Target, bacterial large ribosomal subunit protein bL21: MYAVIKTGGKQYRVAEGQILRVEKIEGAAEGSNVEFAEVLLVGKEGETTVGTPVVAGAKVTAEVVKQGRGRKIEIIKFRRRKHSRKHQGHRQHFTEIKISSISA

Starting nanobody, numbered sequentially along its chain: EVQVVESGGGLVQPGGSLRLSCAASGFTDGQILYKIGWYRQAPGNQHERVAIIDSGGSTDYPDSVKGRFTISRDNAKNTGYLQMNSLKSEDTAVYYCAAHVVGDYRITYWGQGTQVTVSS

Structure prediction before any mutation:
Amino acid sequence: MYAVIKTGGKQYRVAEGQILRVEKIEGAAEGSNVEFAEVLLVGKEGETTVGTPVVAGAKVTAEVVKQGRGRKIEIIKFRRRKHSRKHQGHRQHFTEIKISSISA
Amino acid sequence: EVQVVESGGGLVQPGGSLRLSCAASGFTDGQILYKIGWYRQAPGNQHERVAIIDSGGSTDYPDSVKGRFTISRDNAKNTGYLQMNSLKSEDTAVYYCAAHVVGDYRITYWGQGTQVTVSS
């Protein structure tokens, strides 16, 4: 079973036990649990439930493993209009999570 | 960042009572403590839920503690309480408080636990 969740404006395909980095989740302490209610799709064994826009009653729960910073991003200045973000040269913040359960 | 601190654990004789406290703090604007739960873990066992209370005061207990344990909350202090009466040796465990917070996300924050030992 897998799900597609939306968090931080991005979509992620996830399965139970998977560890992944997502856009920073503010206030999510290491060891806390985060519930994602924006589940766009749930797939299992030849069946796919597609949300409109979310799959009603579906939830993904994850444990916060780490709050951290990734690689430094070298932002090219002549593309500044495509990046509405104001921070040049800052490292991208992430939240590393471990998927605990997918409930559909 | 939300922090959760348990207190009130200790050594007590069978048939005795303890009151555990769970203080939650560090909320930002827009965060609400919507549910408080107590869980326990004895050596070699998985976590067991022992009490839940929501913001409206609705409670739930497993049969193993029903009638002996009472959860309550003080919403003004963001504090939960677990009154444990008629304690038995099988109640010996580390007791954890879970603060269920809603804001931009639903996040559960855990305390570090408080030891409860029921022994002669």

All structures and effects on binding described here are computational predictions, not measurements.

## Round 1: T108S

Swapping T108S into CDR3 of the starting design, the first template, is predicted to be severely damaging. Binder T108 forms a backbone-to-backbone hydrogen bond with target N33, whereas the variant cannot be placed reliably. Serine could make the same bond, so the loss may reflect threonine's branched side chain, which favors an extended backbone.

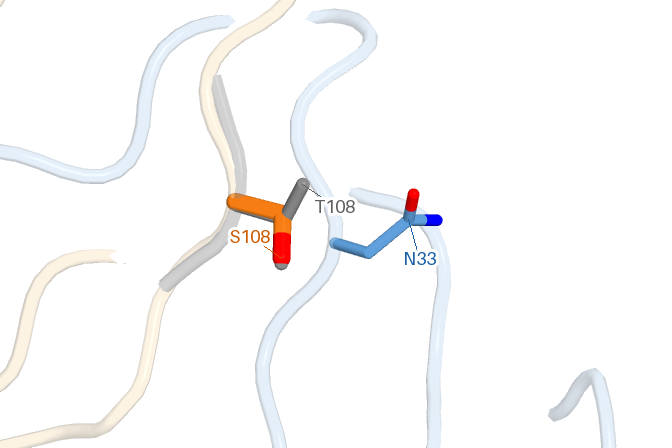
T108S overlaid on the template's pose near target N33, with the old side chain gray, the new one orange and target residues blue. Throughout, dashed lines are the polar contacts of just the one model drawn; the discussion ignores those that don't recur across predictions.

## Round 2: T28L+R106K

T28L+R106K outperforms the template in silico by a wide margin. In CDR1, T28 has no steady target contact, while L28 rests against target E26. K106 keeps the arginine's backbone hydrogen bond and packing with target E35, and binder E1 gains contact with target G27.

Leucine plausibly extends the interface by covering the nonpolar stem of E26, although this round cannot separate the two swaps. Both carry forward in the new template.

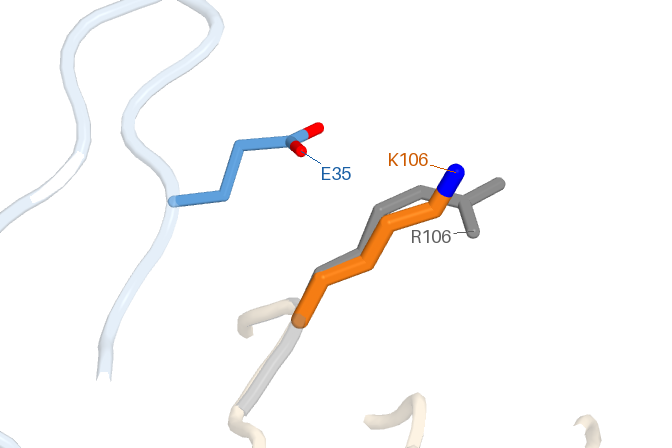
R106K beside target E35.

## Round 3: D29S

D29S is predicted to be tolerated, with essentially no change in binding. Neither side chain at this CDR1 position holds a contact with the target, which suggests that the charge here matters little. The template keeps D29.

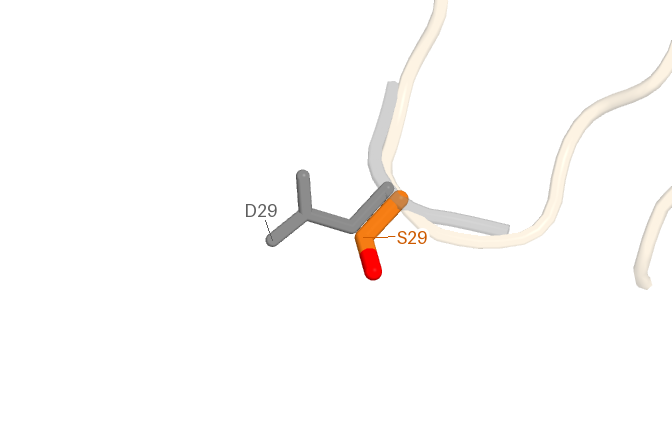
D29S, with no target residue near enough to draw.

## Round 4: K106M+I107H

K106M+I107H is expected to reduce affinity sharply. In the template, K106 lies along target E35 and I107 nestles against target A28 and V34; the variant has no dependable pose. Polar histidine may suit that nonpolar patch poorly, but removing lysine's charge could also contribute.

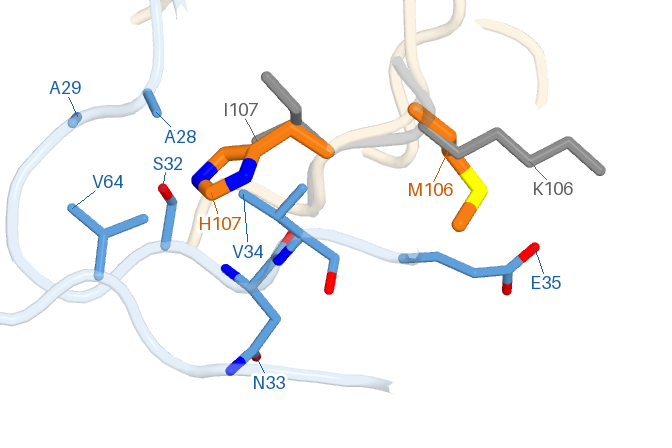
K106M+I107H overlaid on the template's pose near target A28, V34 and E35.

## Round 5: L28P

With L28P, predicted binding is much weaker. Binder L28 packs against target E26, and with proline the binder's placement becomes uncertain. Proline has less reach and restricts the backbone, either of which could pull CDR1 away from this target loop.

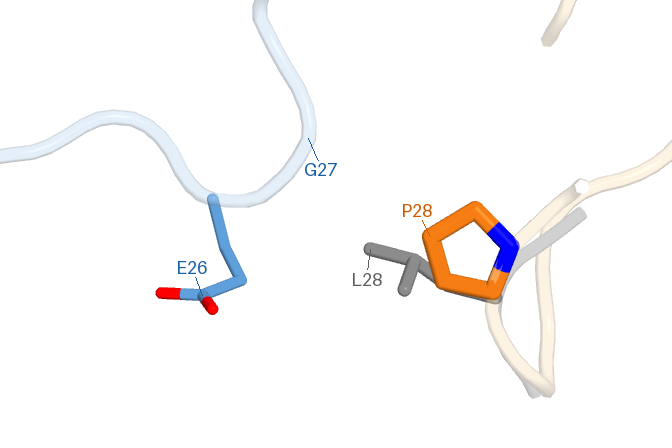
L28P overlaid on the template's pose beside target E26 and G27.

## Round 6: D104K

D104K is predicted to be advantageous and joins the template. Neither residue at this CDR3 position contacts the target steadily, but nearby binder K106 gains a salt bridge to target E35. Meanwhile, binder E1 loses contact with target G27, and binder Y105 loses its hydrogen bond to target T7 and its packing against V34.

The benefit appears indirect. Reversing the charge may free K106 to pair with E35, or make CDR3 a better match for the target's nearby glutamates.

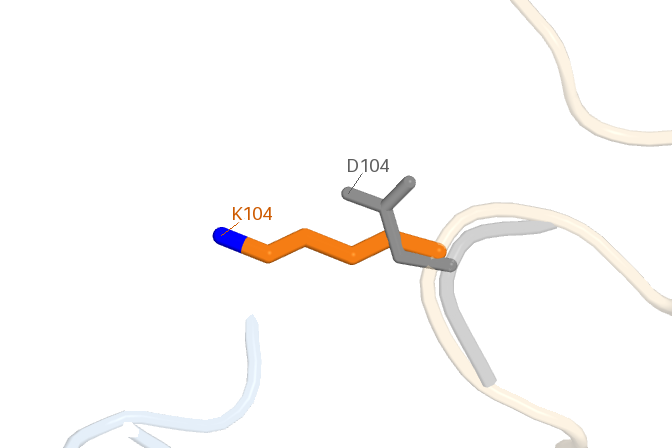
D104K, with no target residue near enough to draw.

## Round 7: K106S

K106S greatly underperforms the new template in silico. Serine retains the backbone hydrogen bond to target E35 but gives up both the packing and the salt bridge. Lysine's length and charge therefore seem valuable, even though it sits close to the like charge of target K59.

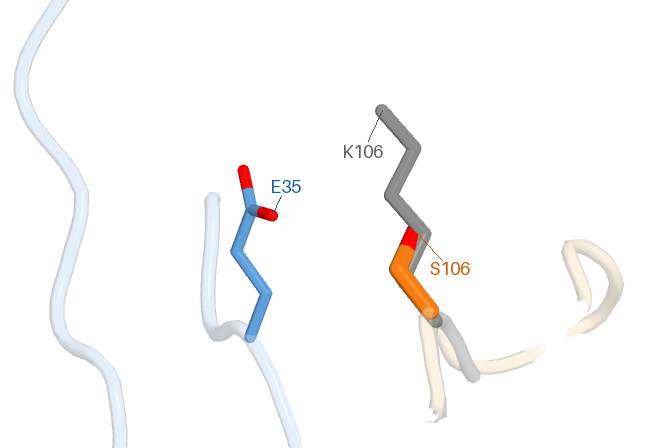
K106S beside target E35.

## Round 8: L28T+T108N

L28T+T108N is predicted to be highly damaging. The template's L28 touches target E26 and its T108 pairs with the backbone of target N33, but the variant finds no reliable pose. Returning to threonine at 28 probably sacrifices packing, while asparagine at 108 is less suited to an extended strand. Their separate costs are unknown.

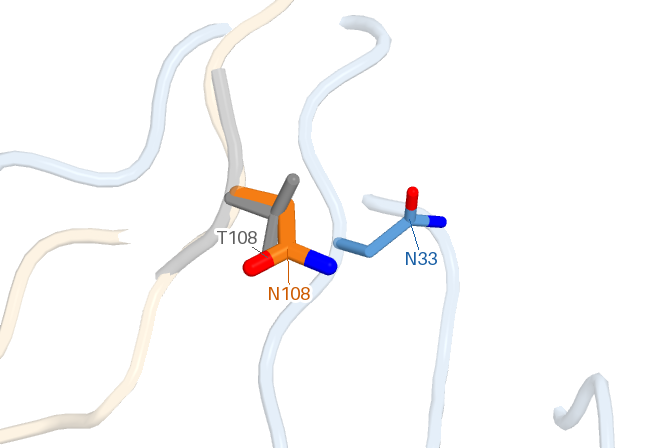
T108N beside target N33.

## Round 9: L28P

L28P, now on the template carrying K104, is again expected to reduce affinity substantially. This time a pose is available: leucine's packing against target E26 gives way to a glancing contact between proline and target G27. Binder E1 also leaves target A29.

Binder Y105 gains a hydrogen bond to target T7 and packing against V34 and F36, yet these do not compensate. The result supports a role for CDR1's contact with the target loop.

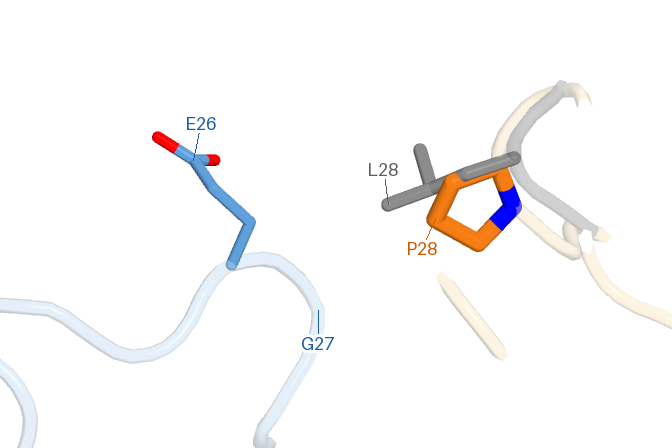
L28P beside target E26 and G27.

## Round 10: I107V

Predicted binding is far weaker with I107V. Binder I107 sits against target A28, whereas the valine variant cannot be positioned with confidence. Valine keeps the branching and nonpolar character but is one carbon smaller, suggesting that this spot needs isoleucine's full reach.

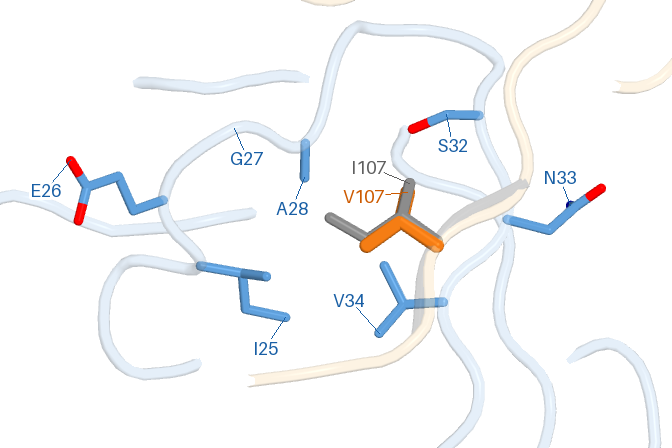
I107V overlaid on the template's pose near target I25, A28 and V34.

## Round 11: I107A+Y109Q

I107A+Y109Q underperforms heavily in silico. In the template, I107 meets target A28, while Y109 hydrogen-bonds to the backbone of target G27 and lies against G27, A29 and S32. The variant's pose is uncertain. Alanine cuts deeper than the valine already tried and glutamine removes a broad ring, so lost packing at either position is plausible.

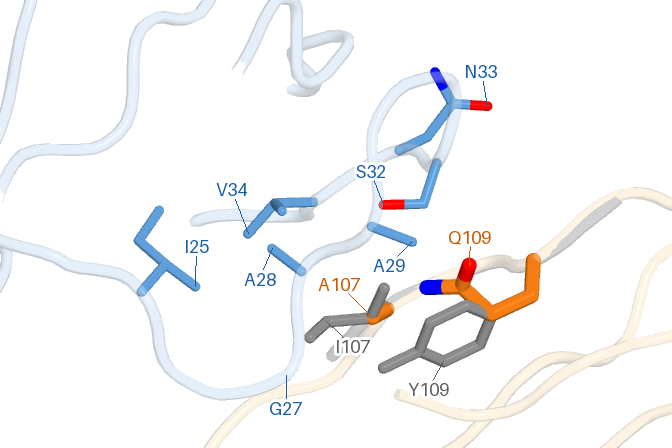
I107A+Y109Q overlaid on the template's pose near target G27, A28, A29 and S32.

## Round 12: Y105E+Y109Q

Y105E+Y109Q is predicted to be strongly damaging. Binder Y105 covers target I25 and Y109 lies along the target's G27 loop; without these rings, no convincing pose emerges. Glutamate would also bring a negative charge to a nonpolar contact near target E26. Neither swap can be blamed individually.

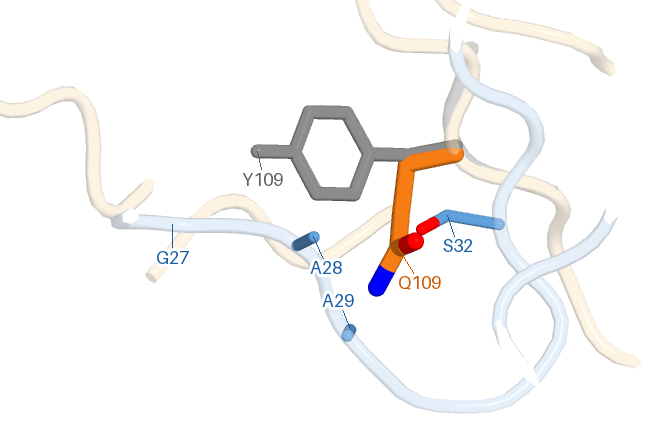
Y109Q overlaid on the template's pose near target G27, A28, A29 and S32.

## Round 13: Y105I+K106L

A large reduction in affinity is expected from Y105I+K106L. The template's Y105 contacts target I25 and its K106 forms the salt bridge to target E35, while the variant has no trustworthy placement. Leucine cannot pair with a charge, and isoleucine may be a poor substitute for a flat ring.

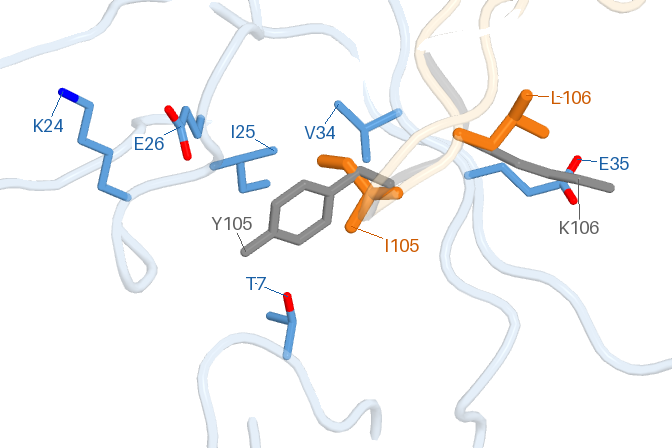
Y105I+K106L overlaid on the template's pose near target T7, I25 and E35.

## Round 14: Y105F

Y105F gives weaker predicted binding. Both rings pack against target I25, and the tyrosine hydroxyl has no steady hydrogen bond to the target in this template, so the contacts do not explain the drop. The bond to target T7 seen in some other variants hints that the hydroxyl may still be useful.

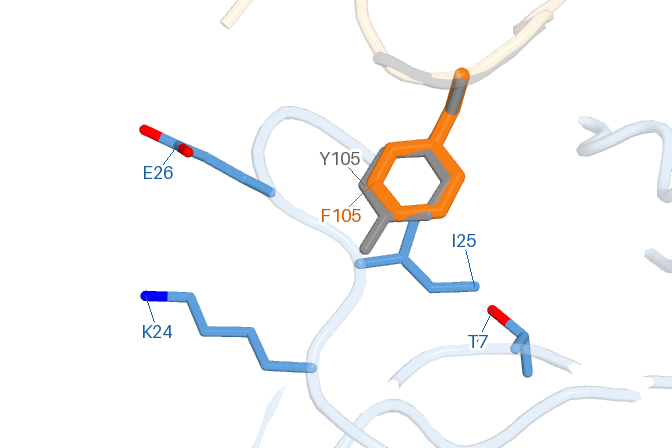
Y105F near target T7, K24, I25 and E26.

## Round 15: Y105I+K106R

Y105I+K106R underperforms the template in silico by a large margin. The contacts of binder Y105 with target I25 and binder K106 with target E35 give way to an unresolved pose. Arginine keeps the positive charge and packs against E35 in the starting design, which casts suspicion on the lost ring, though neither swap is tested alone.

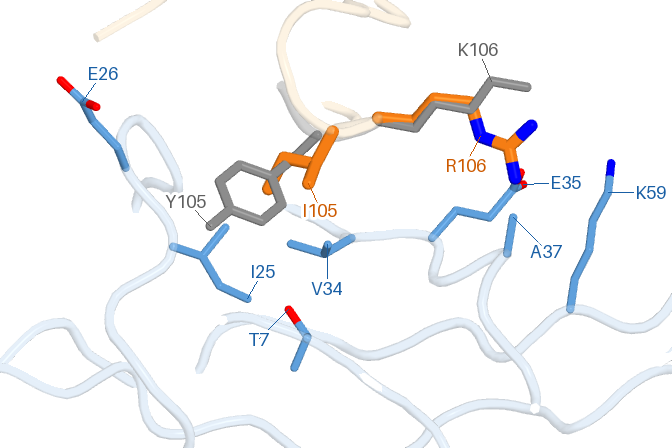
Y105I+K106R overlaid on the template's pose near target I25, E35 and K59.

## Round 16: V101F

V101F is expected to reduce affinity. Neither residue at this CDR3 position holds a target contact, and the only difference at the interface is that binder I107 now also touches target G27. That does not account for the decline; the bulkier ring may disturb the shape of CDR3.

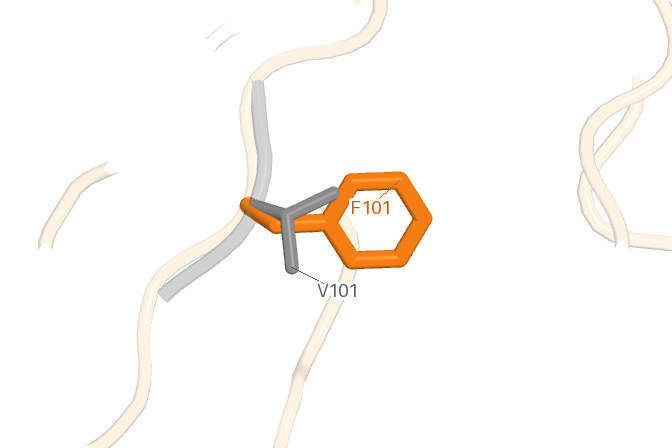
V101F, with no target residue near enough to draw.

## Round 17: K106L

K106L alone is predicted to be very damaging. Leucine preserves the backbone hydrogen bond and packing with target E35 but loses the salt bridge. Together with K106S, this points to charge as an important part of lysine's contribution, since packing alone does not replace it.

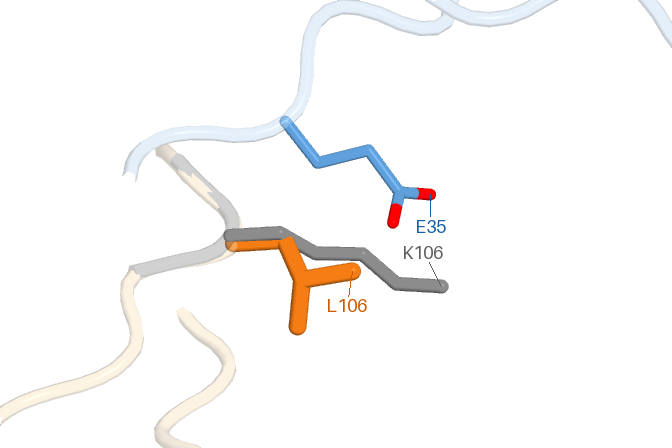
K106L beside target E35.

## The resulting design

The best design of the series carries T28L+D104K+R106K. Its predicted binding is much stronger than that of the starting design, and its interface is modelled with moderate confidence.

Final sequence: EVQVVESGGGLVQPGGSLRLSCAASGFLDGQILYKIGWYRQAPGNQHERVAIIDSGGSTDYPDSVKGRFTISRDNAKNTGYLQMNSLKSEDTAVYYCAAHVVGKYKITYWGQGTQVTVSS

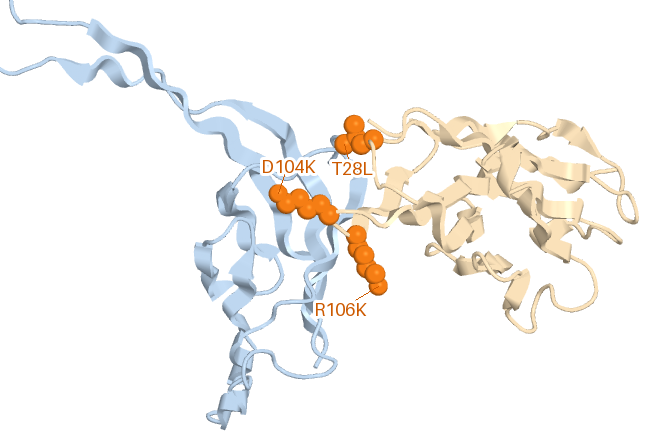
The final complex, with the target pale blue, the binder pale orange and the side chains that differ from the start as orange spheres.

## What this target wants

The predictions favor a binder whose CDR3 runs along the target strand containing N33 and E35, held by backbone hydrogen bonds from binder positions 108 and 106. Side chains matter at both: threonine is preferred at 108, perhaps for backbone shape, and lysine at 106, where it can form a salt bridge with E35. Lysine is also favored over aspartate at binder position 104, apparently through an indirect effect.

The adjoining target loop, I25 to A29, favors sizeable nonpolar and aromatic partners. Binder Y105 covers target I25, binder L28 meets target E26, and binder I107 fits against target A28. Binder Y109 adds packing and a hydrogen bond to the backbone of target G27, although it is only changed alongside other swaps. Framework residues E1 and W110 contact target A29 and N33, respectively, and remain untested.

In the binder, the predictions argue against uncharged residues at 106, proline at 28, a shorter side chain at 107 and phenylalanine at 101. Even the conservative swaps T108S, I107V and Y105F are expected to cost affinity, whereas position 29, which has no steady target contact, accepts serine.